The target is a DUF3368 domain-containing protein from Archaea.

Target sequence: METLIRRFENSENIDSKVLEEEIVFLAKNLEILRITGKISNDAFLDAGMIQGGLSIISNLLSQGLKTQDVKGQLKRLKDKSIVLGNSYPELDQLIESMR

Starting nanobody, numbered sequentially along the chain: QVQLQESGGGLVQPGGSLRLSCAASGRISSYDIYSWFRQAPGKEREFVAVAFGGLDSTFYADSVQGRFTVSRDDAKNTVYLQMNSLKPEDTAVYYCAILRPFSASPRYDYWGQGTQVTVSA

This is the structural model for those sequences.
């Protein structure tokens, strides 16, 4: 999760369509990891909340909000993804290996 | 599966205050993300505020920052929008919406019918 969010962290112009594609990738692969038992249900739920936050940001950008208007919230999601990585250290690598 | 009902709209003078409520019924989770949107006559619907469920965080459109406060009461499945220092440009129909965080779609799945807010001298 952290790796995905870092791709957008320093962008001055986040393309909402590119962010949406990453959200779809994330949702699909979290479900696969849960169904195949690679992650716990608790890990799935916690990651799902961060995914939900990214979905809000994507929606806001598509409605014409500027990247600078959502950067604070994006940073908060990144910080939560770091905390998530402390609880589930293999999660980020598991997600990124699905590319 | 989910129904949303807004209330608390009305007519108010500039500088006045209103408190909107959005009562949710049906299958509701504490992880659901509540948002307020508004639509003025002849304009596109625009974002107002969001209350993240499990993230314990809020976010506001620049036009309402510092004047509006969103809050939740999960025991009542209700979200509130406290609107202070109202201006004529805040005149709109206000909608409550829910996004489910576990969906692959980054779309709001459920919308209320809206409540009218009119700010007029």
């Amino acid at each position: 999760m952290e790796t995905l969010i870092r791709r957008f962290e320093n962008s001055e112009n986040i393309d909402s369509k590119v962010l949406e594609e990453e959200i779809v990738f994330l949702a699909k692969n979290l479900e696969i990891l849960r169904i195949t038992g690679k992650i716990s249900n608790d890990a799935f739920l916690d990651a799902g909340m961060i995914q939900g936050g990214l979905s809000i940001i994507s929606n806001l950008l598509s409605q014409g909000l500027k990247t600078q208007d959502v950067k604070g919230q994006l940073k908060r999601l990144k910080d939560k993804s770091i905390v998530l990585g402390n609880s589930y250290p293999e999660l980020d690598q598991l997600i990124e290996s699905m590319r | 599966q989910v129904q949303l009902q807004e209330s608390g709209g009305g007519l108010v003078q500039p500088g006045g205050s209103l408190r909107l409520s959005c009562a949710a019924s049906g299958r509701i989770s504490s992880y659901d993300i509540y948002s307020w949107f508004r639509q003025a006559p002849g304009k596109e619907r625009e974002f107002v505020a969001v209350a993240f469920g499990g993230l314990d965080s809020t976010f506001y459109a620049d036009s309402v920052q510092g004047r509006f406060t969103v809050s939740r009461d999960d025991a009542k499945n209700t979200v509130y929008l406290q609107m202070n220092s109202l201006k004529p440009e805040d005149t709109a129909v206000y909608y409550c919406a829910i996004l489910r965080p576990f969906s692959a779609s980054p779309r709001y799945d459920y919308w209320g019918q809206g409540t009218q807010v009119t700010v007029s001298a």

All structures and binding outcomes here come from computed predictions, not measurements.

The first variant puts leucine in place of Phe102, a CDR3 residue lying against the target's Phe44, Leu45 and Gly48. Relative to the starting design, this makes a predicted equivalent binder. Leucine trades the target's Leu45 for Leu30 and Gln51, and its backbone hydrogen-bonds to Gln51 while that of binder Pro101 stops doing so. Either hydrophobic side chain seems to suit this patch.

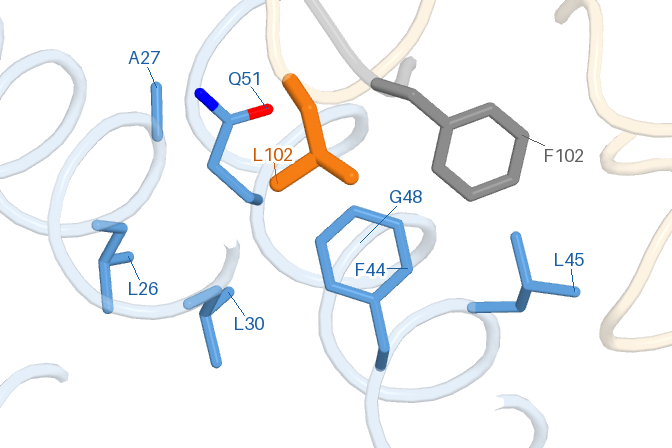
Leucine in place of Phe102 near the target's Leu30, Phe44 and Gln51, with the old side chain gray, the new one orange and target residues blue. These views use one predicted model apiece and draw its polar contacts as dashes; the discussion ignores those that don't recur across predictions.

Leucine in place of Phe102 returns, with arginine in place of both Tyr31 and Ser103. Tyr31, in CDR1, touches the target's Met49, and the Ser103 backbone bonds to its Gln51. The variant shows a large gain in predicted affinity and becomes the best design so far. Arg31 contacts the target's Leu45 and Met49 and forms a salt bridge with Asp46, while Arg103 keeps the backbone bond. Since leucine alone was neutral, one or both arginines probably contribute.

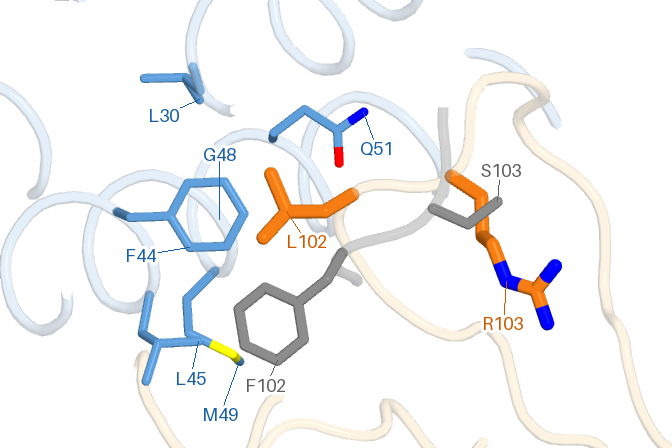
Leucine in place of Phe102 and arginine in place of Ser103, near the target's Phe44, Gly48 and Gln51.

Threonine goes in place of Arg103, whose backbone bonds to the target's Gln51. Carrying it, the binder is expected to be much weaker than the best design so far. The bond disappears, and binder Pro101 and Pro106 each lose a contact. Serine and arginine both allow that bond, so threonine's branching near the backbone may distort the loop.

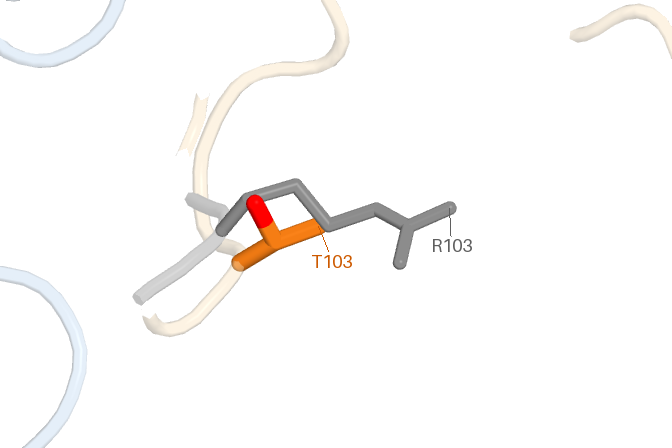
Threonine in place of Arg103, with no target residue close enough to draw.

One variant combines asparagine in place of Arg31, glutamate in place of Val50 and phenylalanine in place of Tyr108. Arg31 pairs with the target's Asp46, the other two touch its Ile56, and Tyr108 also meets Asn59. For predicted binding, the combination is highly detrimental. The salt bridge goes, and although Glu50 hydrogen-bonds to the target's Gln73, binder Phe52 and Phe59 lose hydrophobic contacts. The missing bridge or a charge beside the target's Ile56 could be responsible.

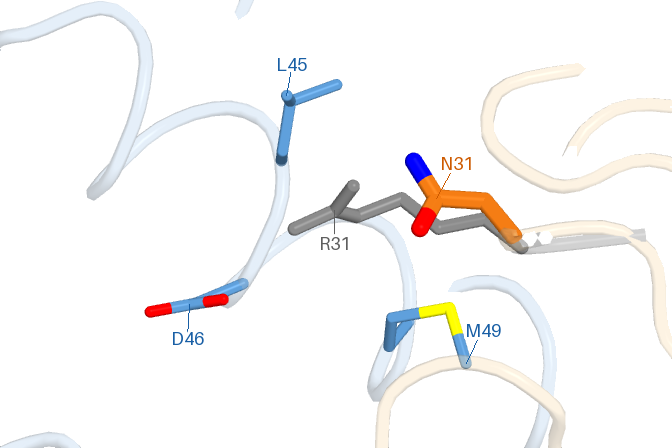
Asparagine in place of Arg31, near the target's Leu45, Asp46 and Met49.

Glutamate in place of Arg107 reverses the charge of a CDR3 residue that only grazes the target's Asn59. Modelled binding is judged better, and the mutation is kept. Glutamate is just as peripheral, but binder Leu102 now reaches the target's Leu30, and binder Ala104 its Val24. The benefit may come indirectly, from how the loop settles.

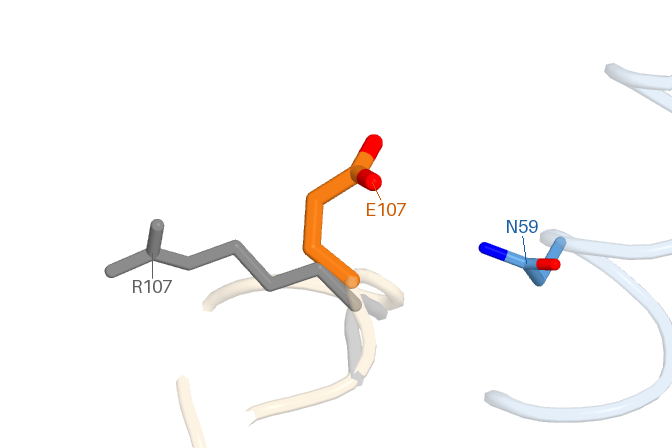
Glutamate in place of Arg107, beside the target's Asn59.

Tryptophan in place of Phe52 enlarges a CDR2 ring resting on the target's Gly53, Ile56 and Gln73. Swapped into the best design so far, it impairs predicted binding. The same residues stay in contact, so the cause is unclear, though the larger ring may fit less comfortably.

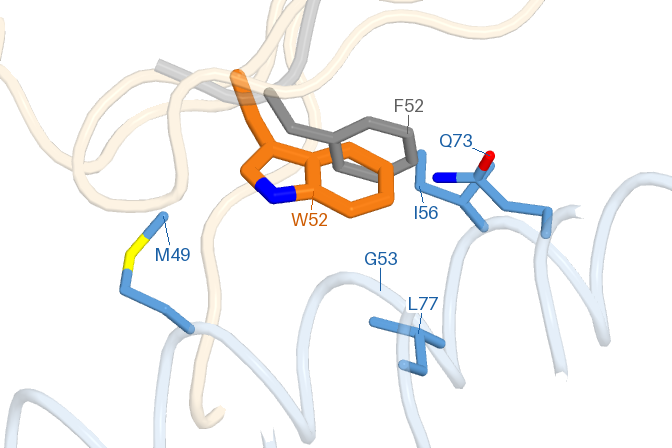
Tryptophan in place of Phe52, near the target's Gly53, Ile56 and Gln73.

Phenylalanine goes in place of Pro106, which lies against the target's Glu20, Ser55 and Ser58 and bonds through its backbone to Asn59. This makes a far poorer binder in the prediction. The bond and the Glu20 contact survive, but both serine contacts go. Proline's compact ring probably fits the helix surface while stiffening CDR3.

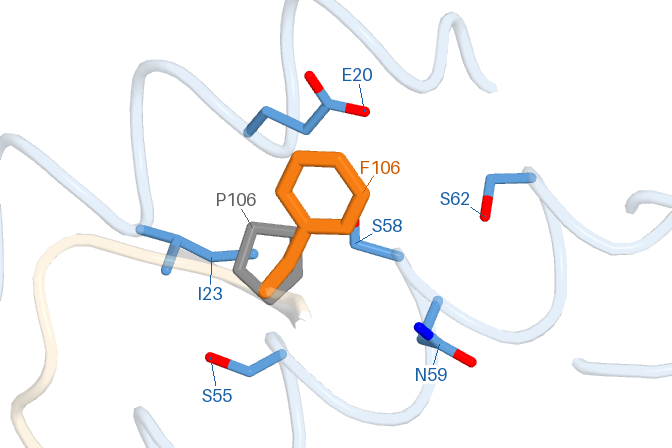
Phenylalanine in place of Pro106, near the target's Glu20, Ser55, Ser58 and Asn59.

Threonine in place of Ser35 adds a methyl group to a CDR1 residue that hardly reaches the target's Ile56. Compared with the best design so far, the variant shows a loss of computed affinity. Threonine is equally marginal, and the contacts offer no explanation.

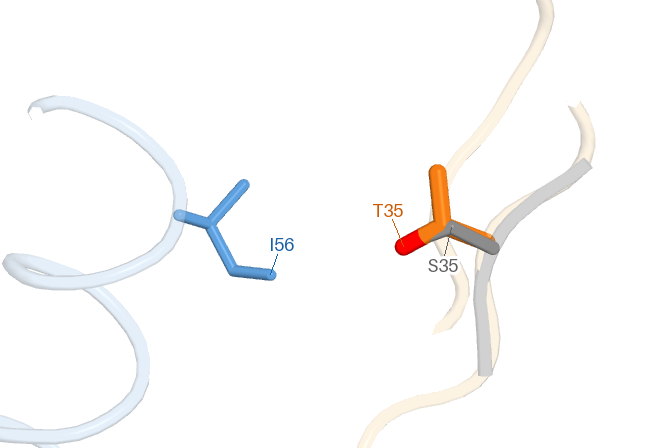
Threonine in place of Ser35, beside the target's Ile56.

Lysine in place of Arg31 comes with isoleucine in place of both Val50 and Phe52. Arg31 engages the target's Leu45, Asp46 and Met49, Val50 meets its Ile56, and Phe52 covers Gly53, Ile56 and Gln73. The binder is predicted to be much weaker. No reliable binding arrangement emerges, and the loss cannot be assigned to any one mutation.

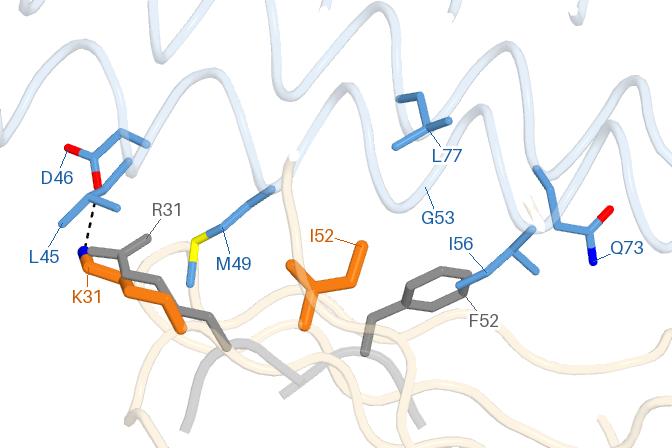
Lysine in place of Arg31 and isoleucine in place of Phe52, near the target's Asp46, Met49 and Ile56.

Another variant has histidine in place of Gly54, arginine in place of Ser57 and glycine in place of Ala104. The first two, in CDR2, skim the target's Met49 and Gln73 respectively, while Ala104 sits against its Val24. The set is strongly detrimental to modelled binding. The binder cannot be placed with confidence; crowding in CDR2 and a looser CDR3 are both possible causes.

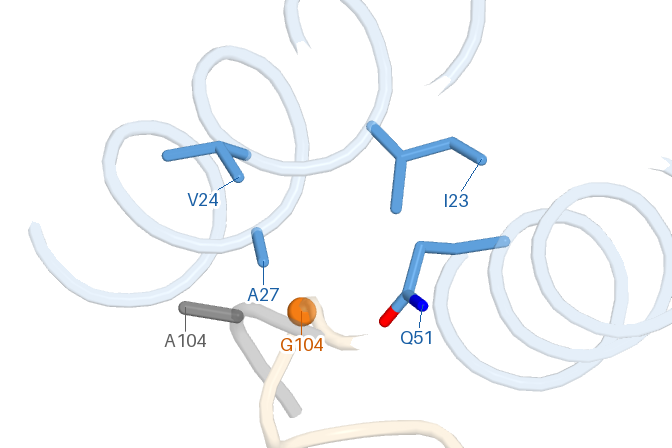
Glycine in place of Ala104, near the target's Val24, Ala27 and Gln51.

Histidine goes in place of Leu99, a CDR3 residue touching the target's Ser55 and Ile56. Predicted binding is judged better, making this the best design so far. Histidine has the same partners, so the contacts leave the gain unexplained. A flat, partly polar ring may suit a spot shared by a hydroxyl and a hydrocarbon side chain.

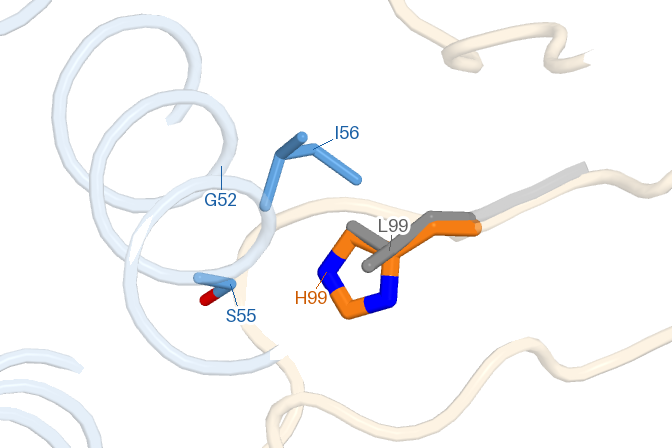
Histidine in place of Leu99, near the target's Gly52, Ser55 and Ile56.

Threonine in place of Ser105 changes a CDR3 residue that just brushes the target's Ser55. It leaves computed binding about the same and is not carried forward. Threonine also makes little contact, so its extra methyl probably has room but nothing to grip.

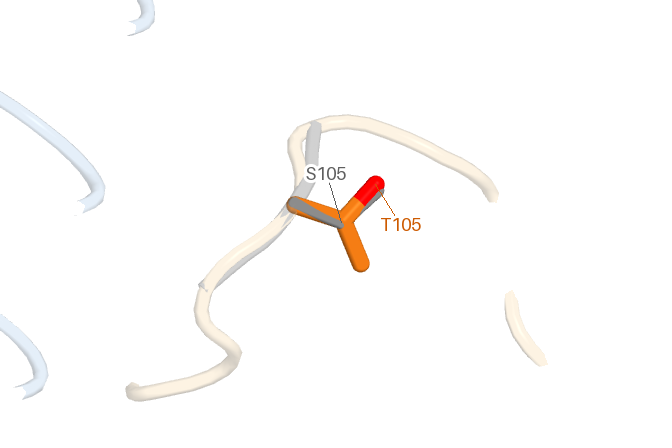
Threonine in place of Ser105, with no target residue close enough to draw.

Alanine in place of Phe52 removes the ring covering the target's Gly53, Ile56 and Gln73. Relative to the best design so far, it makes a much poorer predicted binder. The nanobody docks differently, with Ala52 against the target's Ile32. Together with the tryptophan result, this suggests an anchor site sized for phenylalanine.

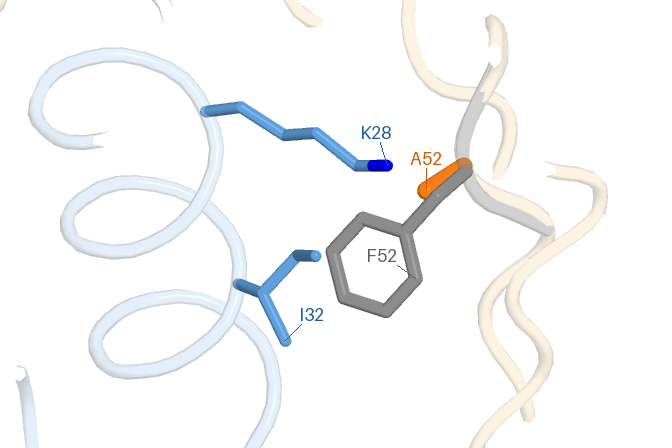
Alanine in place of Phe52 near the target's Lys28 and Ile32, with the earlier binder laid onto the variant's pose.

Alanine in place of Val50 is joined by glycine in place of Arg103 and phenylalanine in place of Glu107. Val50 and Glu107 lightly touch the target's Ile56 and Asn59 respectively, and the Arg103 backbone bonds to its Gln51. The variant shows a large loss of expected affinity. Its placement is uncertain, and although glycine could loosen CDR3, the three effects cannot be separated.

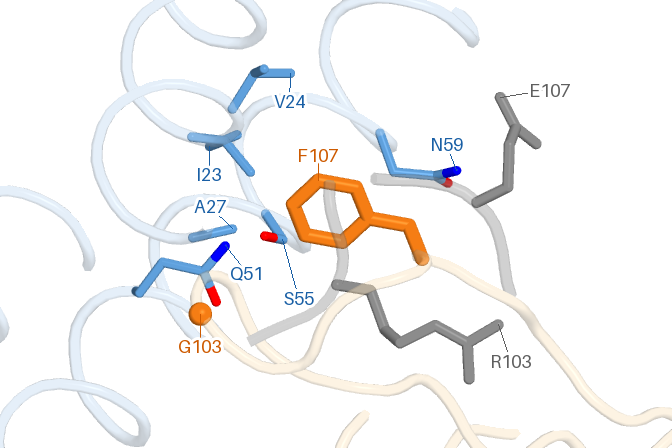
Phenylalanine in place of Glu107 and glycine in place of Arg103, laid onto the earlier pose near the target's Gln51 and Asn59.

Glycine goes in place of Leu102, which nestles against the target's Leu30, Phe44 and Gly48 and bonds through its backbone to Gln51. Carrying it, the binder is predicted to be far weaker. No dependable complex is modelled, probably because glycine leaves the hydrophobic patch uncovered and makes the loop more flexible.

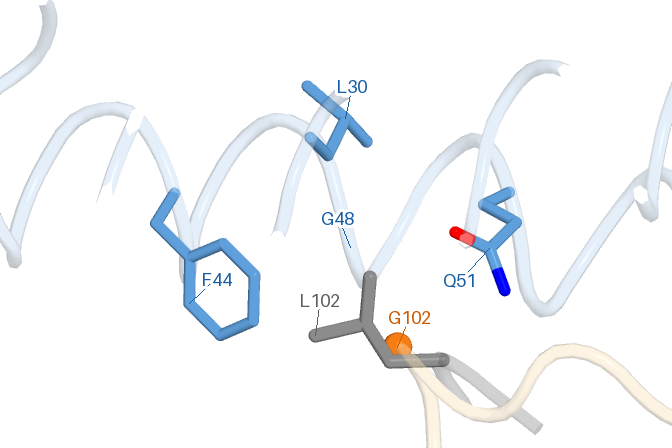
Glycine in place of Leu102, near the target's Leu30, Phe44, Gly48 and Gln51.

Glycine in place of Val50 strips the side chain from a CDR2 residue now only just reaching the target's Ile56. For predicted binding, this is very detrimental. The model finds no convincing placement. So small a contact hardly explains that, and valine may instead support the nanobody's own binding surface.

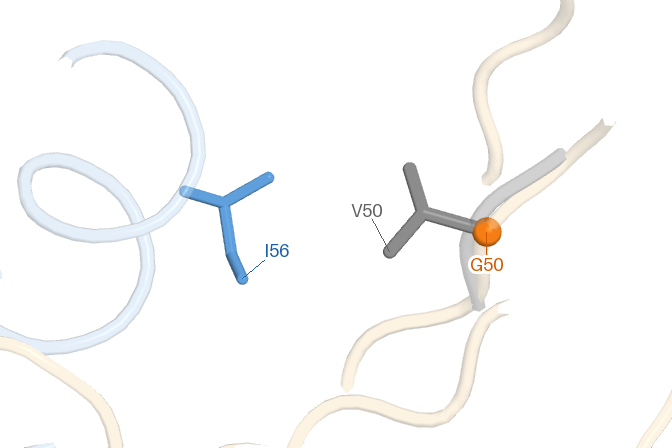
Glycine in place of Val50, laid onto the earlier pose beside the target's Ile56.

Tyrosine goes in place of Pro101, which sits over the target's Gly52. Computed binding is judged much worse. Tyrosine reaches the target's Gly48 and Met49 and makes a hydrogen bond between its backbone and that of Gly52. However, binder Leu102 and Pro106 each lose a contact, and Arg103 loses its bond to the target's Gln51. Proline probably holds the loop in shape for these neighbors.

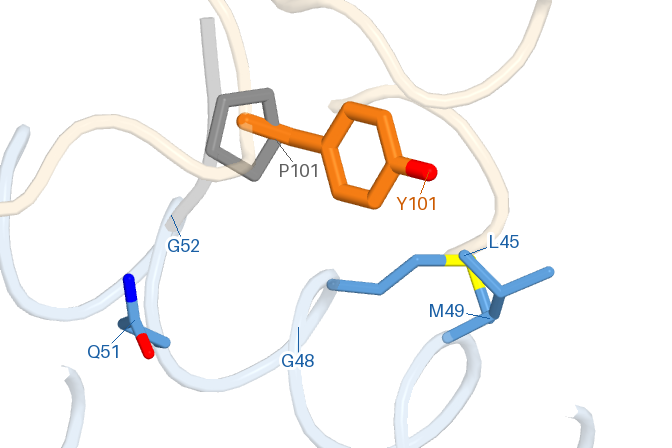
Tyrosine in place of Pro101, near the target's Gly48, Met49 and Gly52.

Valine in place of Leu102 shortens the side chain facing the target's Leu30, Phe44 and Gly48. Swapped into the best design so far, it severely impairs predicted binding. No trustworthy arrangement is found. Since phenylalanine and leucine both serve here while glycine and valine do not, the site appears to need reach as well as hydrophobicity.

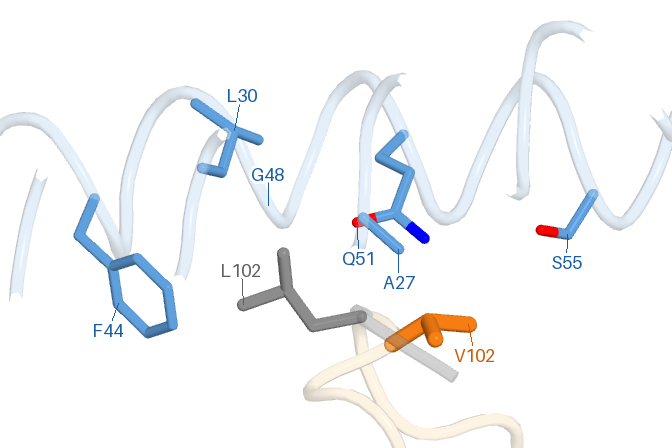
Valine in place of Leu102, near the target's Leu30, Phe44 and Gly48.

The best design overall carries Arg31, His99, Leu102, Arg103 and Glu107. It is predicted to bind far better than the starting nanobody, with a confidently modelled interface.

Final sequence: QVQLQESGGGLVQPGGSLRLSCAASGRISSRDIYSWFRQAPGKEREFVAVAFGGLDSTFYADSVQGRFTVSRDDAKNTVYLQMNSLKPEDTAVYYCAIHRPLRASPEYDYWGQGTQVTVSA

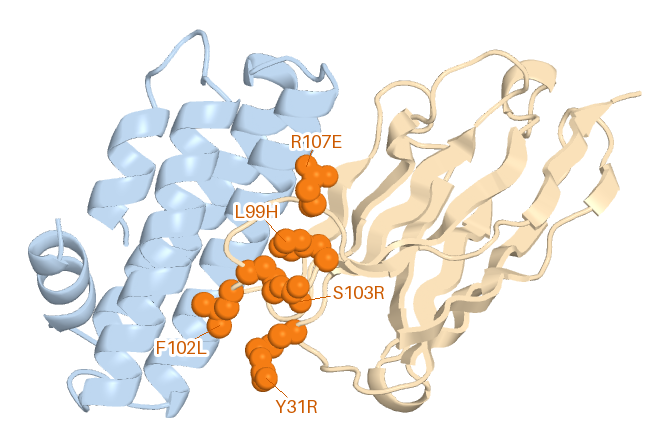
The final complex, with the target pale blue, the binder pale orange and side chains that differ from the start as orange spheres.

The predictions favor a binder that covers the target's helical surface from Phe44 to Leu60 with closely fitted side chains. Binder position 102 needs leucine or phenylalanine against the target's Phe44 and Gly48, and position 52 favors phenylalanine over its Gly53 and Ile56. Histidine at binder position 99 suits the target's Ser55 and Ile56. Arginine at 31 belongs to the best design, although it is never tested alone and its salt bridge to the target's Asp46 is absent from the final model.

The shape of CDR3 also appears important. The models favor prolines at 101 and 106, arginine at 103 and glutamate at 107, with backbone hydrogen bonds to the target's Gln51 and Asn59. They argue against shrinking binder residues 50, 52 or 102, against tryptophan at 52, against aromatic rings in place of either proline, and against threonine at 35 or 103.